A phenylalanine, set in a loop of the target, lay against the first helix of the starting binder. The target was a peptidoglycan DD-metalloendopeptidase family protein from Pedobacter, and the design was an 84-residue minibinder. Every structure and outcome described here was computed, and none was measured.

Target sequence: MLTNADKINELLKAHQKDFYPLVKYNHKTDFLLLDFTAANNHLTASLLGNTALFAKYIDETLANANAIYGIGGYFEHRTVYARSNHFGTDENEARRLHLGLDIWAPQGTPVYNFMDAKVHSFAFNNNFGDYGATIILEYQLEGFTFYGLYGHLSLKDIQQIAENKEIVKGQVIGYMGSFEENGFWPSHVHFQLMCSMDDKKGDYPGVVRFADKEQWLTKIPDPNLVFSF

Starting design: QLSKMPISPEVLQMLQGLIYPPFHEGGELDDDDPALREVLTEEEIKDFPEDVQKVLRALRKEAEKKGGELTLKDIRDFVKERKK

The two are predicted to dock like this:
């Protein structure tokens, strides 16, 4: 049977040619798929714990590939630093399944709205490794409502908006934030779609247990479908 | 105990990053998260800068006195105490 996410995915596919790109690019080769799974042996615990070193790794990886943006993360099982528990079932019970699409680019890169929306909520999720400055938009497509979360933005982006304010297609939602504004990540945006906000505001789960993957697939439409490439 | 050990802000940041990066988008670190039971191995400790290694080895020695191994929970609890 068609889930709520399956329905939204069908609608997204049907409208892809009309969407504005989340970041400006010329060719699909401006994007490099980044692998944050255990297959990437560069992502050691010491690197991931050092924001500046992590950011340098991202910058160098993109430069070596002649890419502008890193991209990836939708339903990615990010287990690279959990080697010490490799034999245990705890890996599937730990919150390590990433739900959104990450787009990696320099601080200050603008993020554009792919279609007309209004502001649902916003917050400063100010914990290490959390979303930082966050905006959540409400979308409607063919009478179906869904939501988009934009995390790791600059603080100024949440100081100039209000709930129910319109954000039109192609308008800047915000800018990729500094370490202090984005939860101490290398600069990027976390873009995630949700079928429902589940009465939440300013926040929504972005990393969940791998054991719960099938239930989350029913709630989280594929953010890659915003792109037509 | 180790709560009085001098620690630079840079060391504290790296300890936070060790525990938090995959867990925190859209959630709090729950005390019952099984990742907190993960053991930090010697191979992983050796990858850190020397000042971070010093802290991690001191924490491991404390865990060993109690008959255990260094877990991410031990590090999280240390970080929480030092941020007060």
């Amino acid at each position: 049977m068609l889930t709520n996410a399956d329905k939204i995915n069908e609608l997204l596919k049907a409208h892809q040619k009309d969407f504005y790109p989340l970041v400006k690019y010329n060719h699909k080769t401006d994007f490099l798929l980044l692998d944050f799974t255990a297959a990437n042996n560069h992502l050691t615990a010491s690197l991931l714990g050092n924001t500046a070193l992590f950011a340098k790794y991202i910058d160098e990886t993109l430069a070596n590939a002649n890419a502008i943006y890193g991209i990836g993360g939708y339903f990615e099982h990010r287990t690279v630093y959990a080697r010490s528990n490799h034999f245990g079932t705890d890996e599937n019970e730990a919150r390590r399944l990433h739900l959104g699409l990450d787009i990696w680019a320099p601080q200050g890169t603008p993020v554009y709205n792919f279609m007309d929306a209004k502001v649902h909520s916003f917050a400063f999720n100010n914990n290490f490794g959390d979303y930082g400055a966050t905006i959540i938009l409400e979308y409607q497509l063919e009478g179906f409502t869904f939501y988009g979360l934009y995390g790791h933005l600059s603080l100024k982006d949440i100081q100039q908006i209000a709930e129910n304010k319109e954000i039109v297609k192609g308008q800047v939602i915000g800018y990729m934030g500094s370490f202090e504004e984005n939860g101490f990540w290398p600069s990027h945006v976390h873009f995630q779609l949700m079928c429902s906000m589940d009465d939440k505001k300013g926040d929504y789960p972005g990393v969940v247990r791998f054991a719960d993957k099938e239930q989350w697939l029913t709630k989280i439409p594929d953010p890659n479908l915003v792109f037509s490439f | 105990q180790l709560s009085k050990m001098p620690i630079s802000p840079e060391v504290l940041q790296m300890l936070q990053g060790l525990i938090y990066p995959p867990f925190h988008e859209g959630g709090e670190l729950d005390d019952d998260d099984p990742a907190l039971r993960e053991v930090l191995t010697e191979e992983e400790i050796k990858d850190f800068p020397e000042d971070v290694q010093k802290v991690l080895r001191a924490l491991r020695k404390e865990a060993e006195k109690k008959g255990g191994e260094l877990t991410l929970k031990d590090i999280r609890d240390f970080v929480k105490e030092r941020k007060k």

That phenylalanine, F128, met binder residues Q13, Q16 and Y20. Beyond the helix, a long binder loop placed E25 among the target's histidines and ran past its R95 and R96. Each mutant was made from, and compared with, the best design so far, called the working design.

The first mutant was M14S/E38K/F48R. Binder M14 had touched target N50, E38 had formed a salt bridge with target R96, and F48 had rested on target A45 and S46. Computed binding went down, and the mutant could not be placed reliably. A lysine facing R96 may have been repelled, but the loss of two hydrophobic side chains could also have mattered.

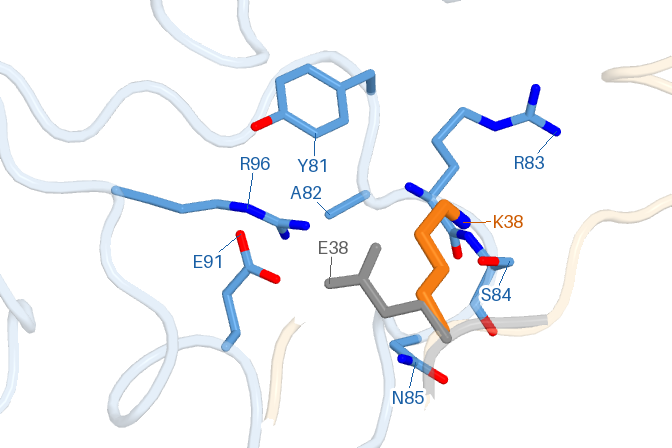
E38K laid onto the earlier pose near target R83, E91 and R96, with the old side chain gray, the new one orange and target residues blue. Only one of the repeated predictions is pictured each time, with dashes for its possible hydrogen bonds; only those that persist from model to model count as bonds in the text.

In Y20W/P22I/D33E, the original tyrosine lay against target F128, the proline met target Y81, and the aspartate grazed target A94 and R95. Computed binding held about level, so the changes were not kept. W20 and I22 retained the same partners. E33 gained a hydrogen bond to the R95 backbone while binder E25 lost its bond to that residue, perhaps an even trade.

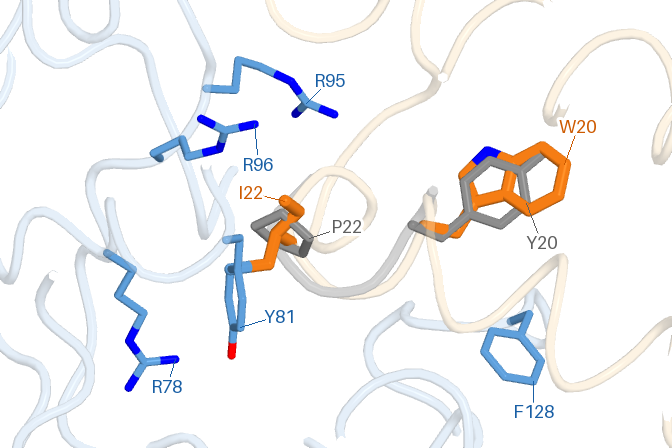
P22I and Y20W with target Y81, R95 and F128.

M14Q/P21L altered the first helix, where M14 touched target N50 and P21 only skimmed target L48 and W185. This was a far better predicted binder and became the working design. Q14 lay against target G49 and N50, while L21 packed against target F54 and W185. Leucine plausibly filled an aromatic patch that proline hardly reached, and it also suits a helix better, though neither change was tested alone.

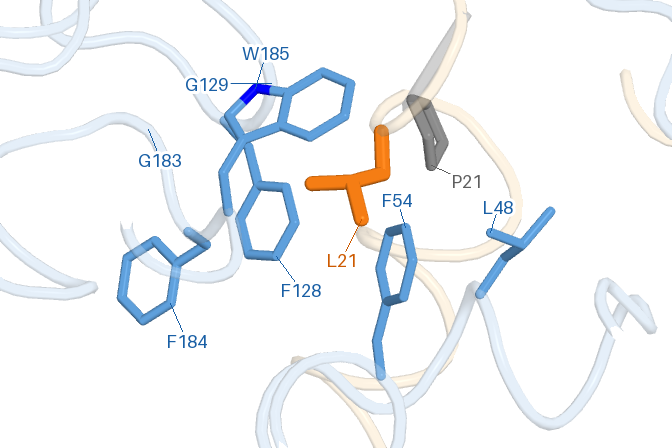
P21L among target L48, F54, F128 and W185.

F23Y added a hydroxyl to a binder loop ring that leaned on target R96. Predicted binding was essentially unchanged, and the phenylalanine stayed. The tyrosine hydrogen-bonded to R96 and reached target Y81, but binder L21 lost contact with target F54, which may have cancelled the gain.

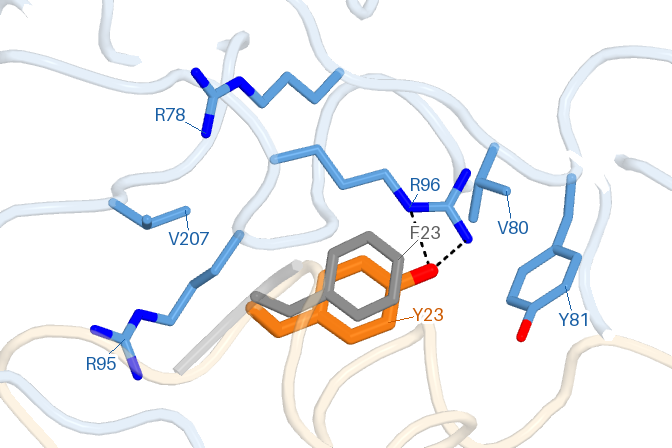
F23Y beside target Y81, R95 and R96.

D47Y replaced a second-helix aspartate that by then only brushed target S46. The mutant was a poorer predicted binder. The tyrosine made no more of S46 than the aspartate had, and the binder loop even gained contacts with target A94 and R95, so the contacts did not explain the decline.

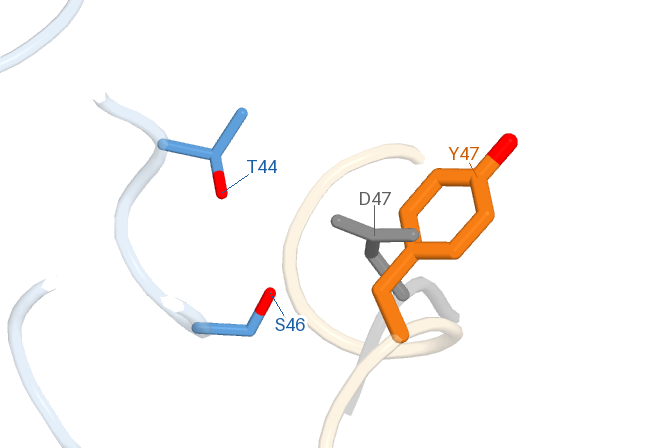
D47Y near target T44 and S46.

Next came Q13K/E38R/L40K. Q13 had sat against target F128 and F184, E38 had paired with target R96, and L40 had scarcely reached target A45. Computed binding fell sharply, leaving no dependable model of the complex. Every change added positive charge, which may have suited this arginine-bearing surface badly, but their effects could not be separated.

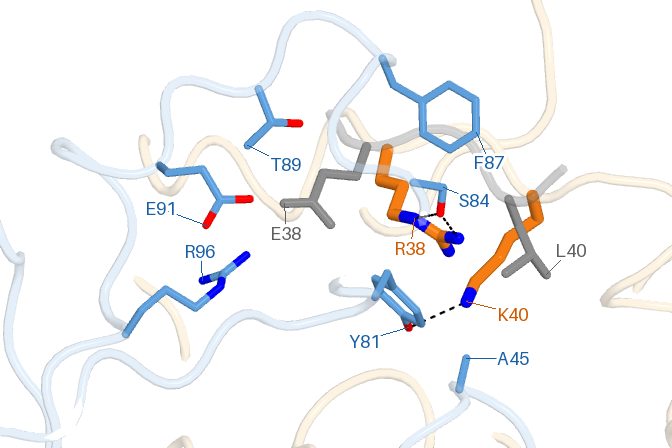
E38R and L40K with target A45, E91 and R96.

Q14Y/A35F/D47Y introduced aromatic rings where Q14 met target G49 and N50, A35 grazed target A94 and R96, and D47 brushed target S46. The result was a far poorer predicted binder. Y14 lay on S46 and G49, Y47 reached target H86 and F87, and F35 made little contact. Meanwhile binder Q13, L18 and F48 lost their packing against target F184, A45 and S46, respectively. The added bulk may have shifted the binder, and D47Y had already been unfavorable alone.

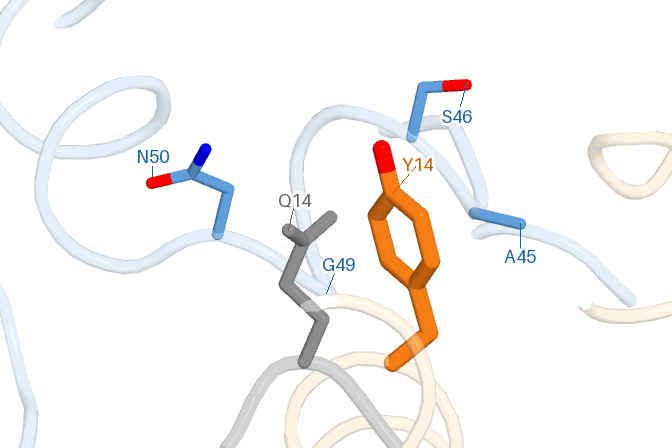
Q14Y beside target S46, G49 and N50.

E25R reversed the charge of a well-connected loop residue. The glutamate hydrogen-bonded to target H98, H152 and H190 and packed against target Y131 and W185, though it also sat near the target's acidic D102. Computed binding stayed about the same, and E25 was retained. The arginine gave up those contacts for a salt bridge with target D203. That pairing, with relief from the repulsion, may have made up the loss: a residue rich in contacts is not necessarily irreplaceable.

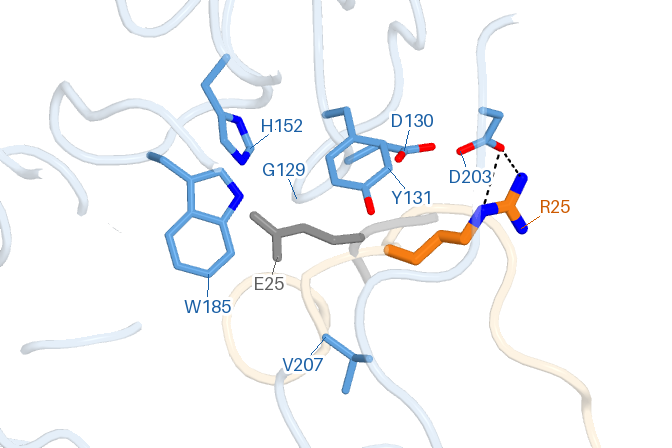
E25R with target Y131, H152, W185 and D203.

F23M exchanged the ring resting on target R96 for a flexible side chain. Computed binding went up, and the change entered the working design. M23 made a backbone hydrogen bond to target R95. Nearby, binder P22 met target Y81, and H24 touched target N127 and bonded to the F128 backbone. Since tyrosine had made no difference here, shedding the ring probably helped the loop settle.

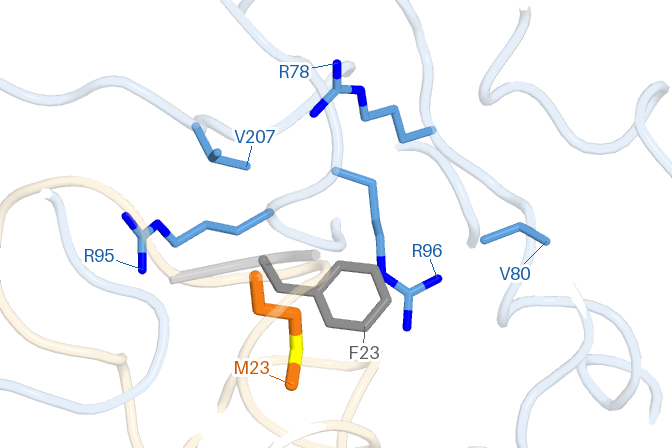
F23M near target R95, R96 and V207.

R76F changed a fourth-helix residue that had no lasting contact with the target. The mutant was neither a better nor a poorer predicted binder and was set aside. The phenylalanine found no partner either, the likely reason it mattered so little.

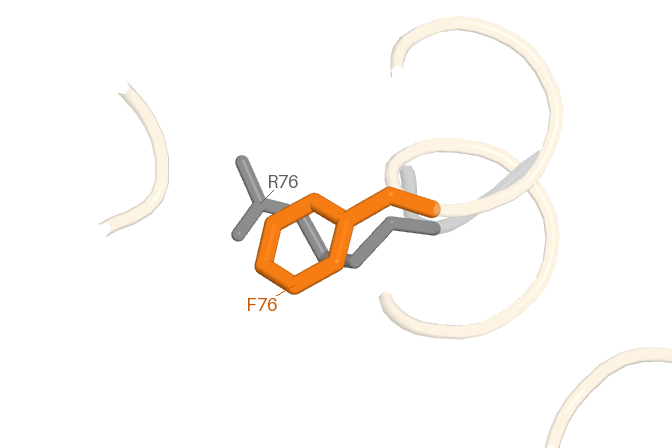
R76F, with no target residue close enough to draw.

Q14H/Q16L returned to the first helix, where Q14 touched target G49 and N50 and Q16 lay against target F128. Computed binding dropped. Both new side chains kept those partners, and H14 added a hydrogen bond to N50. Binder E44 lost contact with target A45, but the contacts offered no clear explanation.

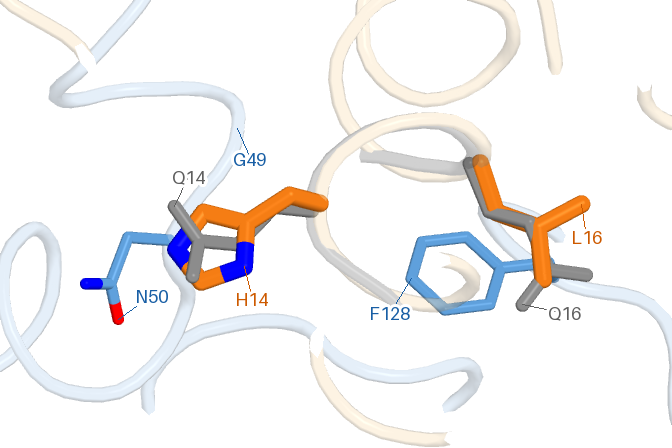
Q14H and Q16L with target G49, N50 and F128.

M23S/D74N/R82K shortened the residue whose backbone bonded to target R95 and altered two fourth-helix positions without steady target contacts. It was a better predicted binder, and all three changes were carried forward. S23 kept the backbone bond and also packed against R95, while N74 and K82 stayed off the interface. Binder L21 gained target Y81 and E38 bonded to the backbone of target R83, although L18 and H24 lost some packing. A small residue at 23 may have let the loop fit more closely, but the serine was not tested alone.

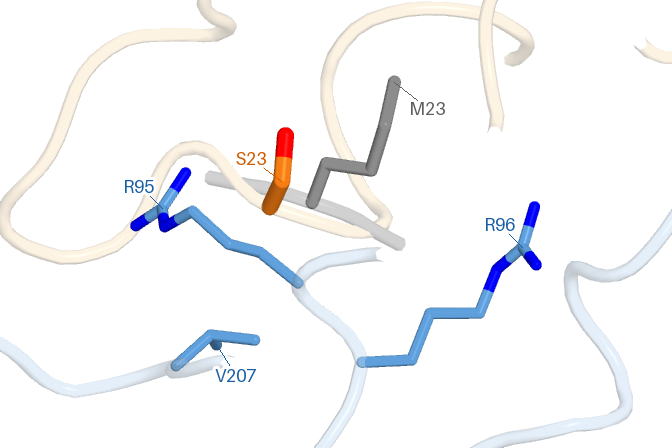
M23S beside target R95, R96 and V207.

R60K/R76F replaced arginines in the third and fourth helices, neither of which engaged the target consistently. Computed binding hardly moved, and the working design stood. The new residues were equally detached, and the loss of packing between binder P34 and target A94 apparently cost little.

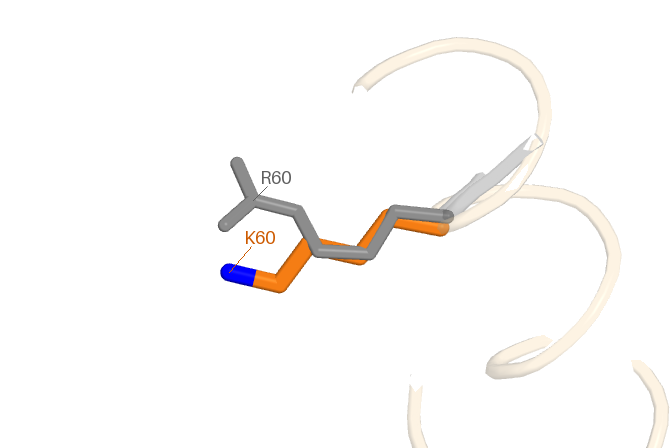
R60K, with no target residue near enough to show.

G26L put a side chain on the loop glycine whose backbone hydrogen-bonded to target D130. Computed binding went down steeply. The leucine packed against target R95 and V207, but the D130 bond disappeared, binder S23 lost its hold on R95, and L21 left target Y81. The loop probably depended on glycine's small size or backbone freedom.

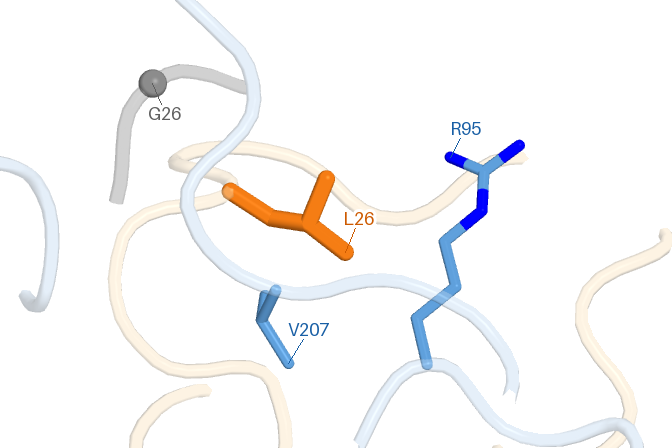
G26L near target R95 and V207, with the old binder laid onto the new pose.

In Q16K/E38N/F48Y, the original Q16 touched target F128, E38 engaged target R83 and R96, and F48 covered target A45 and S46. This mutant was a much poorer predicted binder, with no trustworthy placement on the target. Asparagine cannot form the R96 salt bridge, a loss shared with the earlier lysine and arginine at 38, though the accompanying changes could have contributed each time.

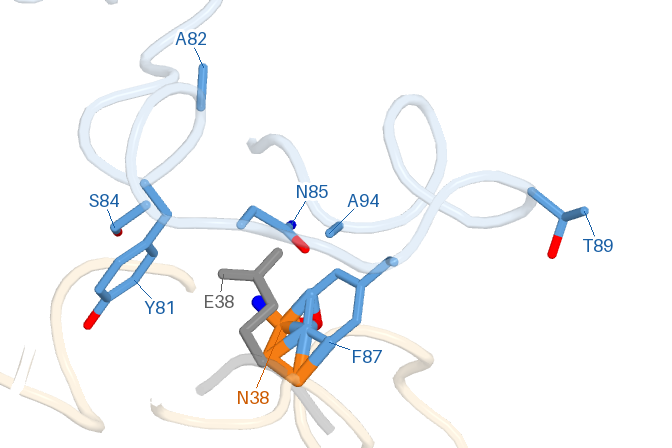
E38N among target Y81, S84, F87 and A94.

Q13I/L21E changed the glutamine lying against target F128 and F184 and the leucine nestled among target F54, Y81, F128 and W185. Computed binding fell a long way, and the bound arrangement became uncertain. Burying a carboxylate among aromatic rings is costly, making L21E the likelier cause, but an effect of Q13I could not be excluded.

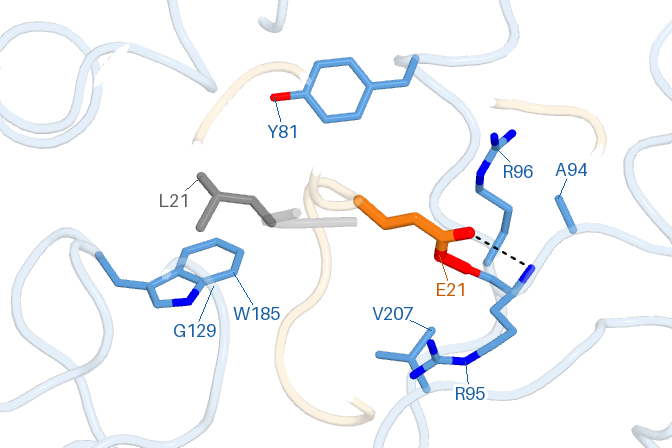
L21E with target Y81, R95 and W185.

The best design overall was the working design produced by M23S/D74N/R82K. It differed from the start by M14Q/P21L/F23S/D74N/R82K and was a far better predicted binder, with a confidently modelled interface.

Final design: QLSKMPISPEVLQQLQGLIYLPSHEGGELDDDDPALREVLTEEEIKDFPEDVQKVLRALRKEAEKKGGELTLKNIRDFVKEKKK

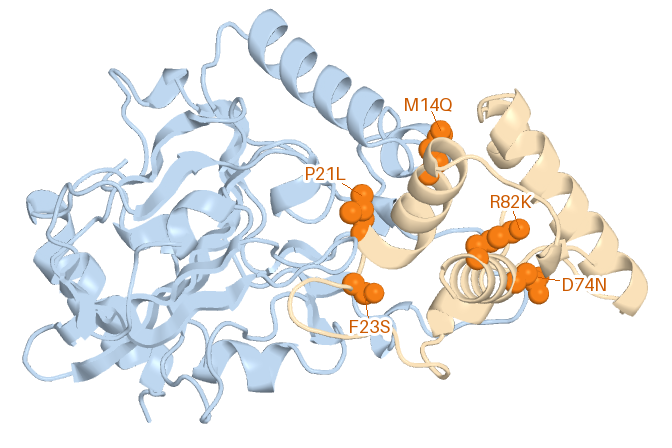
The final complex, with the target pale blue, the binder pale orange and side chains that differ from the start as orange spheres.

The predictions favored a hydrophobic side chain such as leucine at binder position 21, facing the target's F54, Y81, F128 and W185. Around it, the best design had glutamines at 13, 14 and 16 and an aromatic ring at 20. In the binder loop, they favored a non-aromatic residue at 23 with its backbone bonded to target R95, glycine at 26 beside target D130, and glutamate at 38 against target R83 and R96. The evidence for the first helix and for position 38 came only from combined changes. Position 25 accepted either glutamate or arginine, and swapping the outlying arginines at 60 and 76 made little difference. The predictions argued against bulk at 26 and tyrosine at 47 and, less directly, against a charge at 21 or the loss of the acid at 38.